# Recognition of a DUF1048 domain-containing protein by a minibinder

Target, a DUF1048 domain-containing protein: MSIQDIIEGKKQWRAHVARIKVLPPDYQIVYKEMQRYLFKVGPISLSDGSLLPGIVDFFEEGVAAGKGVLELIGTDVAAFCDDLVKDSPTYADVYQASISAEPGANEK

Starting binder: SMSPLDALKQRARIYENANFSPEQEESFIGYLKMAIYMFSDDEDEPEASAKVAALAEELLERVLAAQ

Predicted starting complex, target first:
Amino acid sequence: MSIQDIIEGKKQWRAHVARIKVLPPDYQIVYKEMQRYLFKVGPISLSDGSLLPGIVDFFEEGVAAGKGVLELIGTDVAAFCDDLVKDSPTYADVYQASISAEPGANEK
Amino acid sequence: SMSPLDALKQRARIYENANFSPEQEESFIGYLKMAIYMFSDDEDEPEASAKVAALAEELLERVLAAQ
């Protein structure tokens, strides 16, 4: 992987952040809470580049509908995130599955 | 309770202690890139975030060098 790949990824990330910065303040606060929660949970889907932009797409629709953020997602942000990624394994799930099923087959 | 730094360290230990497939390794690389992006310019906790980004950069270099 080249330094150009990281530079391009940072550029795309800054564009993503710019979308968030124009949202109403309540949406921005909740997005930050969701981002930190999802980073700690570590779903595999976090890394494929669709999860966080999809959240912003959904938030933009809520704003266009005139909804407050908690009206849109409910008052339990962690529960919303858990439901959002319920079909994605986490990195911990990957490790546990690899050592439970075939310990020798998981050599690097 | 778990800090972003602790979460990153835990994921790194999982990677080191499991035999990831090529697809799983690419996902871990993506996780490291996300850590770099999320924490390089974080205005809320700049010192703590810089530690996360620096560790993620170090880990990414090591993973790619081992390929």
């Amino acid at each position: 992987m080249s330094i150009q790949d990281i530079i391009e990824g940072k550029k795309q990330w800054r564009a993503h952040v710019a979308r968030i910065k124009v949202l109403p303040p309540d949406y921005q606060i909740v997005y930050k809470e969701m981002q930190r929660y999802l980073f700690k949970v570590g779903p595999i889907s976090l890394s494929d580049g669709s999860l966080l932009p999809g959240i912003v797409d959904f938030f933009e629709e809520g704003v266009a509908a005139g909804k407050g953020v908690l009206e849109l997602i409910g008052t339990d942000v962690a529960a919303f995130c858990d439901d959002l990624v319920k079909d994605s394994p986490t990195y911990a799930d990957v490790y546990q599955a690899s050592i439970s099923a075939e310990p020798g087959a998981n050599e690097k | 309770s778990m800090s972003p730094l602790d979460a990153l360290k835990q994921r790194a230990r999982i990677y080191e202690n499991a035999n990831f497939s090529p697809e799983q390794e690419e996902s871990f690389i993506g996780y490291l890139k996300m850590a770099i992006y999320m924490f390089s310019d974080d205005e809320d906790e700049p010192e703590a975030s810089a530690k996360v980004a620096a560790l993620a950069e170090e880990l990414l270099e090591r993973v790619l060098a081992a390929q």

All structures and binding outcomes here were computed rather than measured.

## p.Tyr15Ser, p.Glu25Asp and p.Glu43Lys

Binder Tyr15 (helix 1) and Glu25 (helix 2) had no lasting contacts, while loop Glu43 grazed target Lys21. The mutant was predicted to associate less readily than the starting baseline. None of the replacements engaged the target. Charge reversal near target Lys21 may have contributed, although packing also loosened elsewhere.

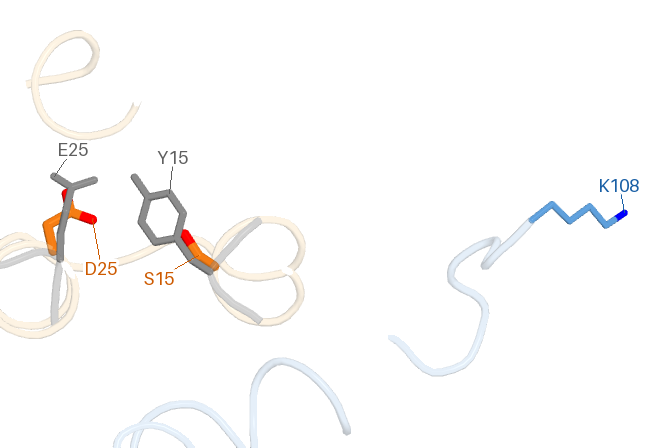
Swaps p.Tyr15Ser and p.Glu25Asp with target Lys108, showing old side chains gray, new ones orange and target residues blue. Dashes in these pictures mark polar contacts in a single prediction; the discussion ignores those that don't recur across predictions.

## p.Met2Asn, p.Ile14Phe and p.Asp41Glu

Binder loop residues Met2 and Asp41 brushed target Lys40 and Arg14, respectively; Ile14 (helix 1) lay against target Tyr91, Ala92 and Tyr95. Modelled binding was stronger, and this mutant became the baseline. Phe14 kept those partners, Asn2's backbone hydrogen-bonded to target Lys40, and Glu41 formed a salt bridge with target Arg14. Glutamate's longer reach and phenylalanine's aromatic face were both plausible contributors.

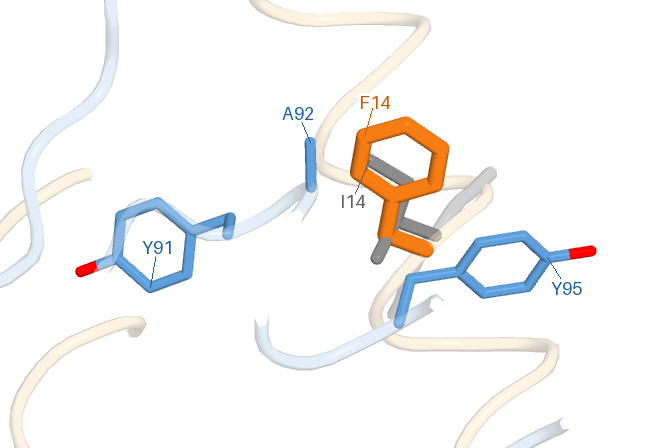
Swap p.Ile14Phe with target Tyr91, Ala92 and Tyr95.

## p.Ser27Leu, p.Ala35Thr and p.Glu41Trp

In binder helix 2, Ser27 hydrogen-bonded to target Ser47 and Tyr91, and Ala35 touched target Phe39; loop Glu41 paired with target Arg14. Next to the baseline, the mutant was predicted to bind worse. Thr35 kept its partner, but Leu27 and Trp41 traded polar bonds for packing, apparently a poor exchange.

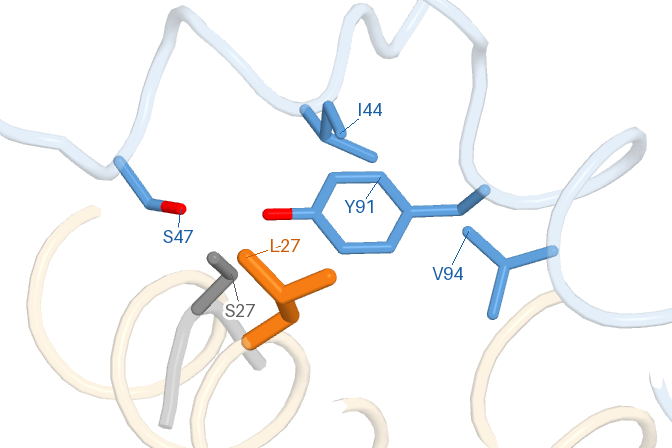
Swap p.Ser27Leu with target Ile44, Ser47, Tyr91 and Val94.

## p.Phe39Pro and p.Leu64Met

Binder Phe39 (helix 2) rested against the target's own Phe39, and Leu64 (helix 3) against target Met1. With these swaps, the modelled complex weakened greatly. Met64 retained its contact, whereas Pro39 made none. Proline removed an aromatic ring and may have distorted the helix end, since neighboring salt bridges also vanished.

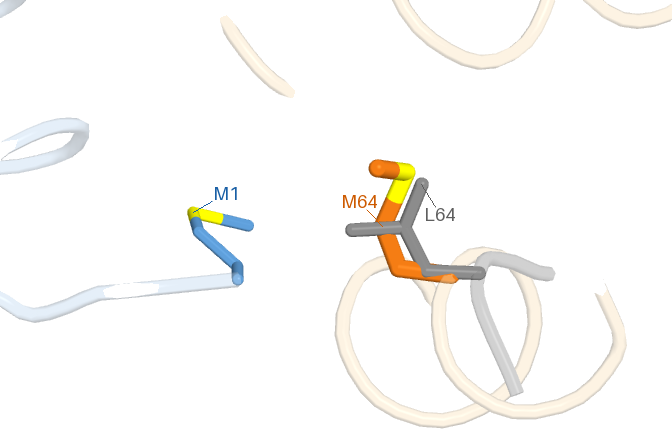
Swap p.Leu64Met with target Met1.

## p.Asn19Asp, p.Phe39Leu and p.Glu43Asp

In the binder's loops, Asn19's backbone bonded to target Ser98 and Glu43 paired with target Lys21; binder Phe39 met target Phe39. Predicted binding was sharply down. Asp19 preserved its bond, but Leu39 and Asp43 lost their partners, probably for lack of reach.

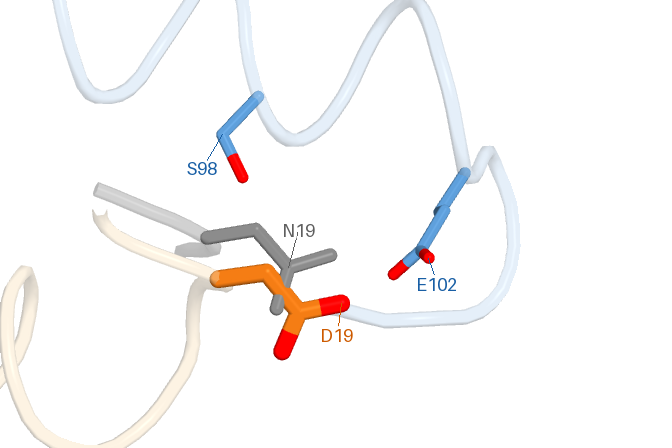
Swap p.Asn19Asp with target Ser98 and Glu102.

## p.Ser3Thr

Ser3, in the binder's opening loop, skimmed target Lys40. The mutant was expected to associate about as readily as the baseline and was not retained. Thr3 remained peripheral, its extra methyl apparently finding nothing to cover.

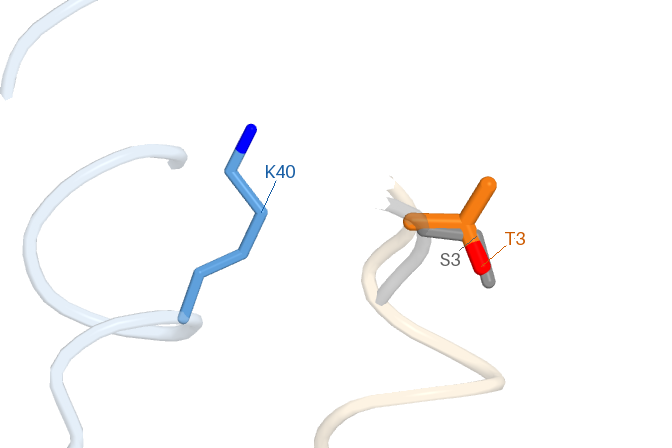
Swap p.Ser3Thr with target Lys40.

## p.Met34Pro

Met34, within binder helix 2, leaned on target Trp13. In this mutant, computed binding was far weaker. Pro34 only grazed target Leu46, and binder Phe20 and Phe28 lost their packing against target Tyr91. Lacking an amide hydrogen, proline probably disrupted the helix besides removing methionine's hydrophobic contact.

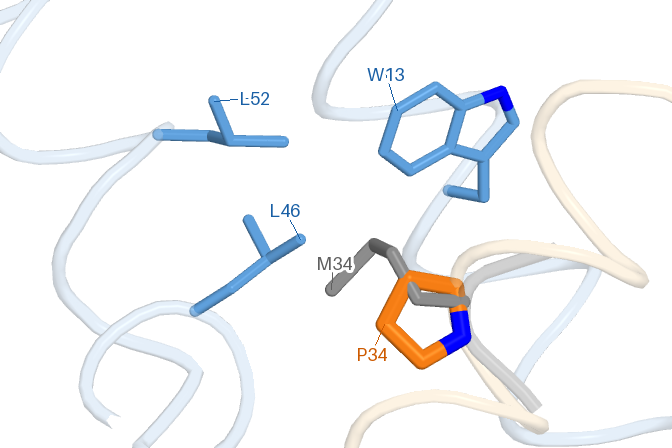
Swap p.Met34Pro with target Trp13, Leu46 and Leu52.

## p.Phe20Leu and p.Ala35Ile

Binder loop residue Phe20 covered target Tyr91 and Val94, while Ala35 adjoined target Phe39. The mutant was predicted to bind much worse than the baseline. Leu20 scarcely reached target Val94; Ile35 kept its partner. Lost aromatic packing, crowding by isoleucine, or both could have been responsible.

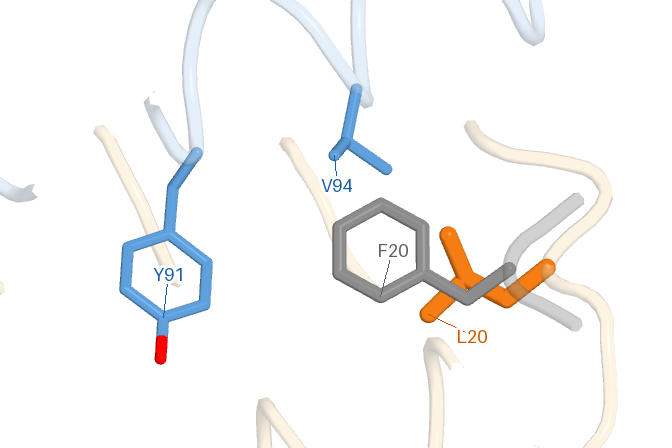
Swap p.Phe20Leu with target Tyr91 and Val94.

## p.Asn2Tyr, p.Ala18Val and p.Asp42Phe

Among binder loop residues, Asn2 bonded to target Lys40, Ala18 touched target Tyr95, and Asp42 bridged target Lys32 and Arg36. Owing to these swaps, the predicted complex weakened markedly. Tyr2 and Val18 added packing, but Phe42 found no partner. Losing the carboxylate's salt bridges probably outweighed those additions.

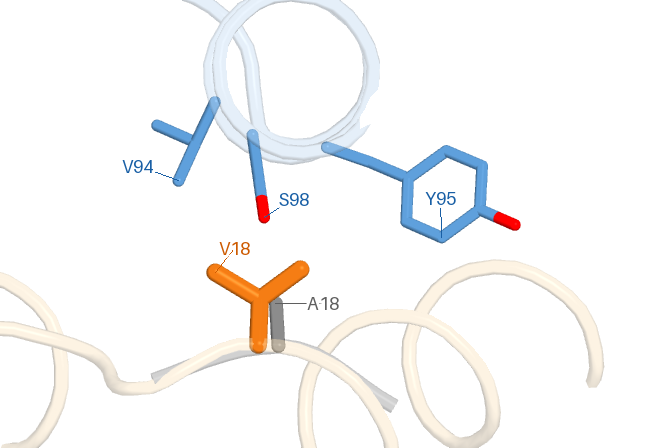
Swap p.Ala18Val with target Val94, Tyr95 and Ser98.

## p.Asn2Met and p.Ala18Gly

Binder Asn2 held target Lys40 through its backbone, and Ala18 lay against target Tyr95. Predicted binding was up, and both swaps entered the baseline. The restored Met2 packed against target Lys40. Gly18 made only glancing contacts, but neighboring Asn19 engaged target Ser98 more closely, suggesting that glycine's flexibility let the loop settle.

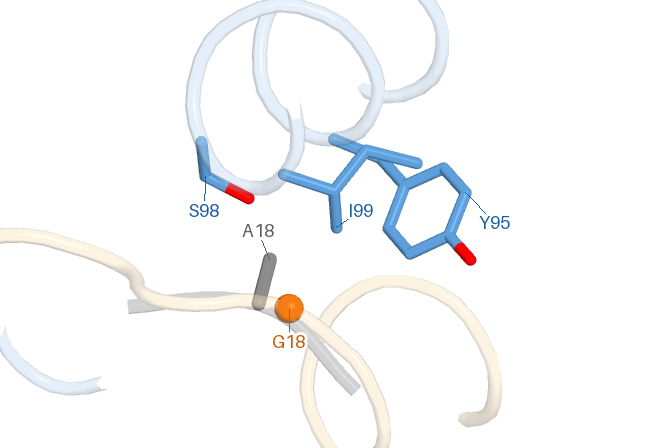
Swap p.Ala18Gly with target Tyr95, Ser98 and Ile99.

## p.Asn19Leu, p.Gln24Trp and p.Phe28Asn

Binder Asn19 hydrogen-bonded to target Ser98; in helix 2, Gln24 met target Val94 and Phe28 brushed target Tyr91. The mutant was predicted to associate far less readily. Leu19 shifted to target Tyr95, Trp24 kept its partner, and Asn28 disengaged. Lost loop bonds and hydrophobic bulk at position 28 may both have mattered.

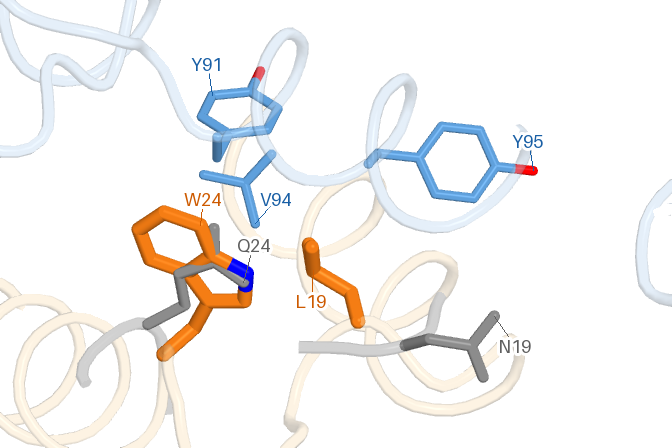
Swaps p.Asn19Leu and p.Gln24Trp with target Tyr91, Val94 and Tyr95, the old binder superimposed on the new pose.

## p.Phe14Met, p.Met38Lys and p.Glu57Leu

Binder Phe14 contacted target Tyr91, Ala92 and Tyr95; Met38 (helix 2) nestled among target Trp13, Gln35, Phe39 and Leu46; Glu57 (helix 3) skimmed target Lys10. Modelled binding was much weaker than the baseline's. Met14 kept its partners and Leu57 had none, while Lys38 lost target Phe39 and Leu46. That largely nonpolar pocket probably disfavored a charge.

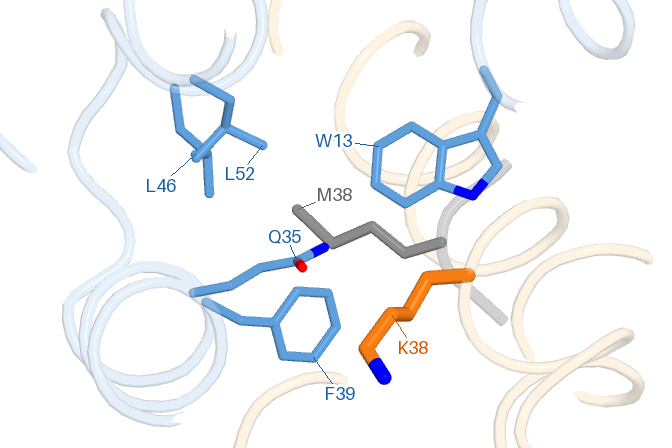
Swap p.Met38Lys with target Trp13, Gln35, Phe39 and Leu46.

## p.Ala7Gly and p.Phe14Thr

In binder helix 1, Ala7 grazed target Phe39 and Lys40, while Phe14 spanned target Tyr91, Ala92 and Tyr95. Against the baseline, the mutant was expected to bind worse. Gly7 lost contact and Thr14 reached only target Tyr95. Both residues are smaller and poorer helix formers, which may explain the decline.

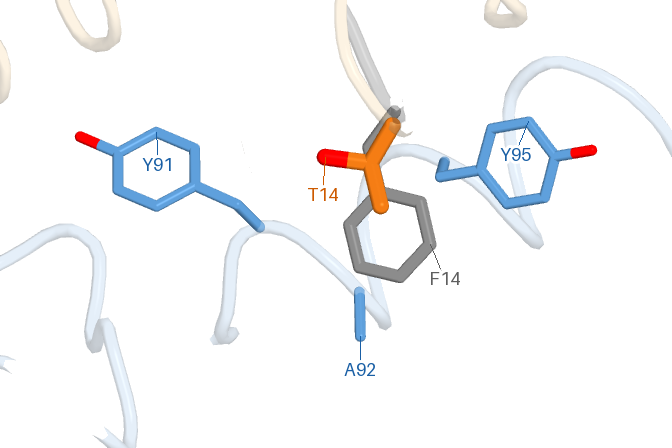
Swap p.Phe14Thr with target Tyr91, Ala92 and Tyr95.

## p.Asn19Asp, p.Glu41Ala and p.Asp44Tyr

Binder Asn19 engaged target Ser98, while loop acids Glu41 and Asp44 paired with target Arg14 and Lys32, respectively. With these swaps, the computed complex weakened. Both salt bridges disappeared, although Tyr44 still touched target Lys32, and Asp19 sat near target Glu102. Lost attraction and added repulsion were likely causes.

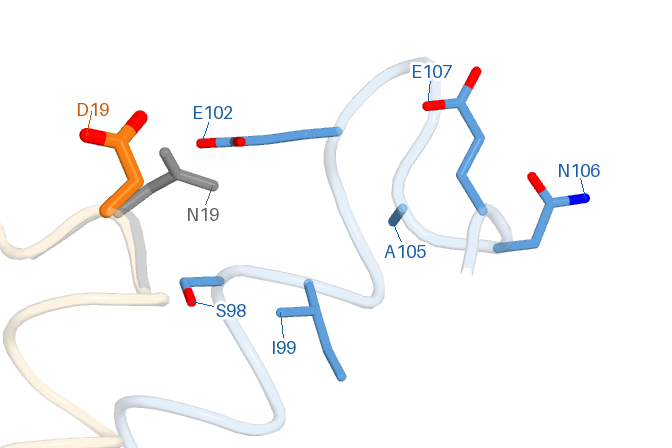
Swap p.Asn19Asp with target Ser98, Ile99 and Glu102.

## p.Ser27Met, p.Phe39Ile and p.Ser40Trp

Along binder helix 2, Ser27 hydrogen-bonded to target Ser47 and Tyr91, Phe39 met target Phe39, and Ser40 brushed target Lys10. Predicted binding fell steeply. Met27 reached target Ile44 but lacked serine's hydroxyl bonds, and neither Ile39 nor Trp40 held a contact. The missing hydroxyl and ring probably both counted.

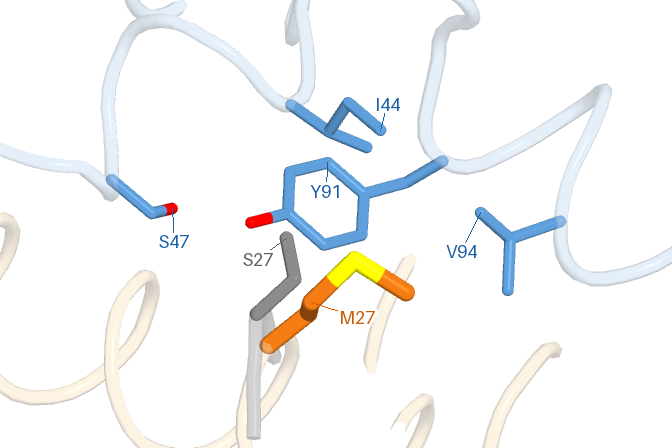
Swap p.Ser27Met with target Ile44, Ser47 and Tyr91.

## p.Asn19Arg

Binder Asn19 held target Ser98 through both backbone and side chain. The mutant was predicted to associate about as readily as the baseline, which stayed unchanged. Arg19 kept only the backbone bond, suggesting that the side-chain amide was dispensable.

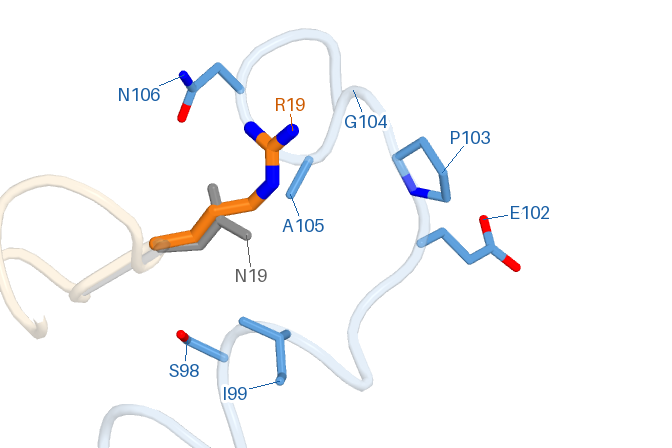
Swap p.Asn19Arg with target Ser98, Ile99 and Glu102.

## p.Tyr31Trp and p.Glu41Asn

Binder Tyr31 (helix 2) lay among target Phe39, Leu46 and Tyr91, hydrogen-bonding to that phenylalanine's backbone; Glu41 paired with target Arg14. Computed binding was far weaker. Trp31 lost the hydrogen bond and target Leu46, and neutral Asn41 lost the salt bridge. Tyrosine's size and hydroxyl apparently suited this site, though the two swaps' effects were inseparable.

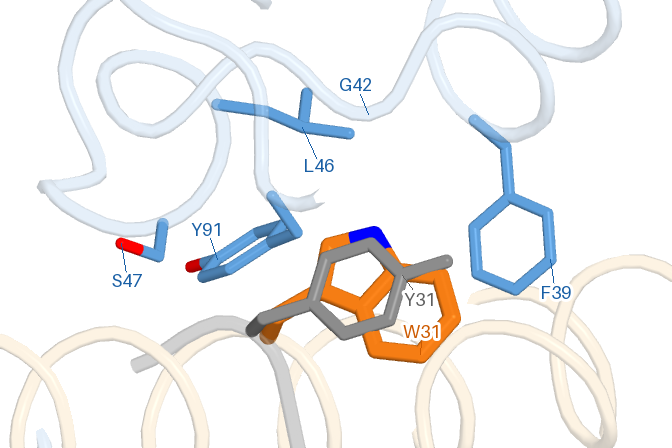
Swap p.Tyr31Trp with target Phe39, Leu46 and Tyr91.

## p.Gly30Tyr, p.Tyr37Leu and p.Asp42Trp

In binder helix 2, Gly30 grazed target Ser47 and Tyr37 covered target Gly9, Lys10 and Trp13; loop Asp42 bridged target Lys32 and Arg36. The mutant was predicted to bind much worse. All the replacements found packing, but Leu37 lost a backbone bond to target Trp13 and Trp42 forfeited the salt bridges. Bulk again seemed a poor substitute for charge pairing.

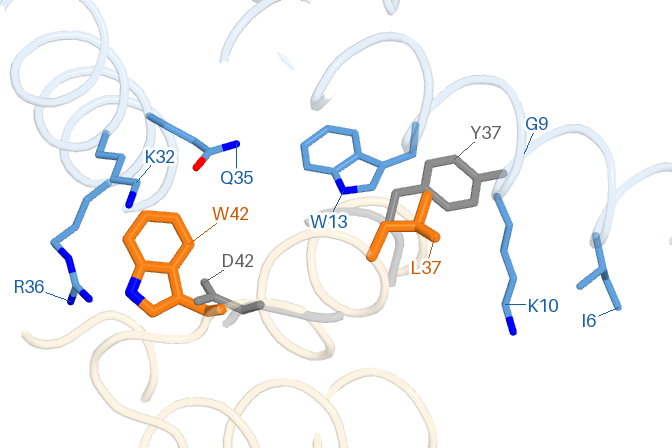
Swaps p.Tyr37Leu and p.Asp42Trp with target Lys10, Trp13, Lys32 and Arg36.

## p.Arg11His

Binder Arg11 (helix 1) hydrogen-bonded to the backbone of target Phe39, Lys40 and Val41 and touched target Tyr91. Owing to this swap, the modelled complex strengthened, giving a new baseline. His11 kept the bond to target Lys40 and rested on target Gly42, while binder Leu8 reached target Phe39. The compact ring may have fitted more snugly, although the contacts alone did not explain the gain.

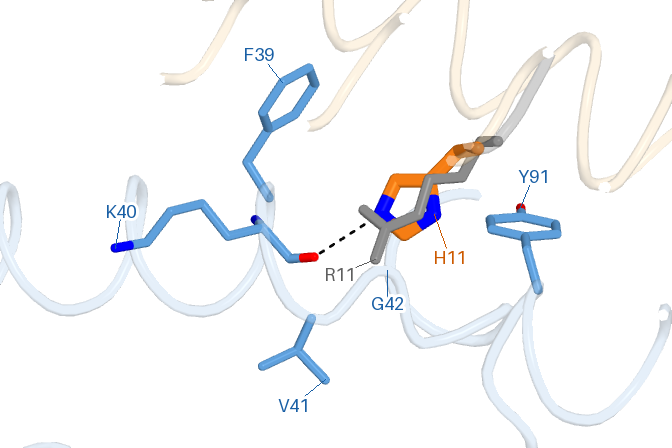
Swap p.Arg11His with target Phe39, Lys40, Val41, Gly42 and Tyr91.

## The resulting design and the target's preferences

Best design overall: SMSPLDALKQHARFYENGNFSPEQEESFIGYLKMAIYMFSEDEDEPEASAKVAALAEELLERVLAAQ

It carried p.Arg11His, p.Ile14Phe, p.Ala18Gly and p.Asp41Glu, and was predicted to bind far better than the starting binder. Only p.Arg11His had been tested alone.

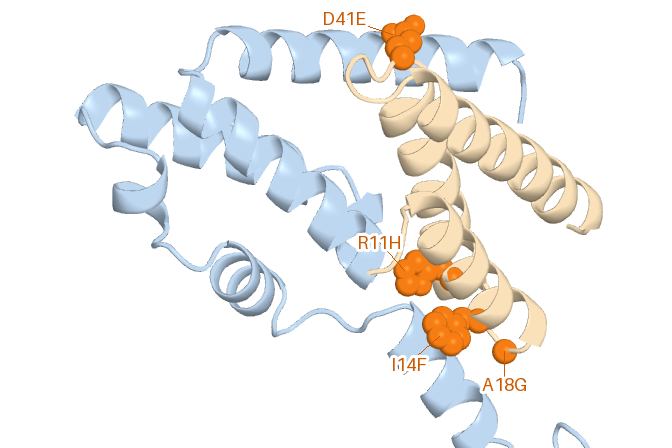
The final complex, with the target pale blue, the binder pale orange and side chains differing from the start as orange spheres.

The predictions favored an intact binder helix 2 presenting Tyr31, Met34, Met38 and Phe39 to the hydrophobic surface of target Trp13, Phe39, Leu46 and Tyr91, supported by Tyr37 and a small, hydrogen-bonding Ser27. On one flank, they favored aromatic binder residues at 14 and 20, compact histidine at 11 and flexible glycine at 18. On the other, they favored acids at binder positions 41 to 44, facing target Arg14, Lys21, Lys32 and Arg36.

Binder positions 3 and 19 tolerated threonine and arginine, respectively. The predictions disfavored proline in helix 2, lysine at 38, loss of the ring at 39, and exchanging the loop acids for bulky or neutral residues, although most of that evidence came from combined swaps.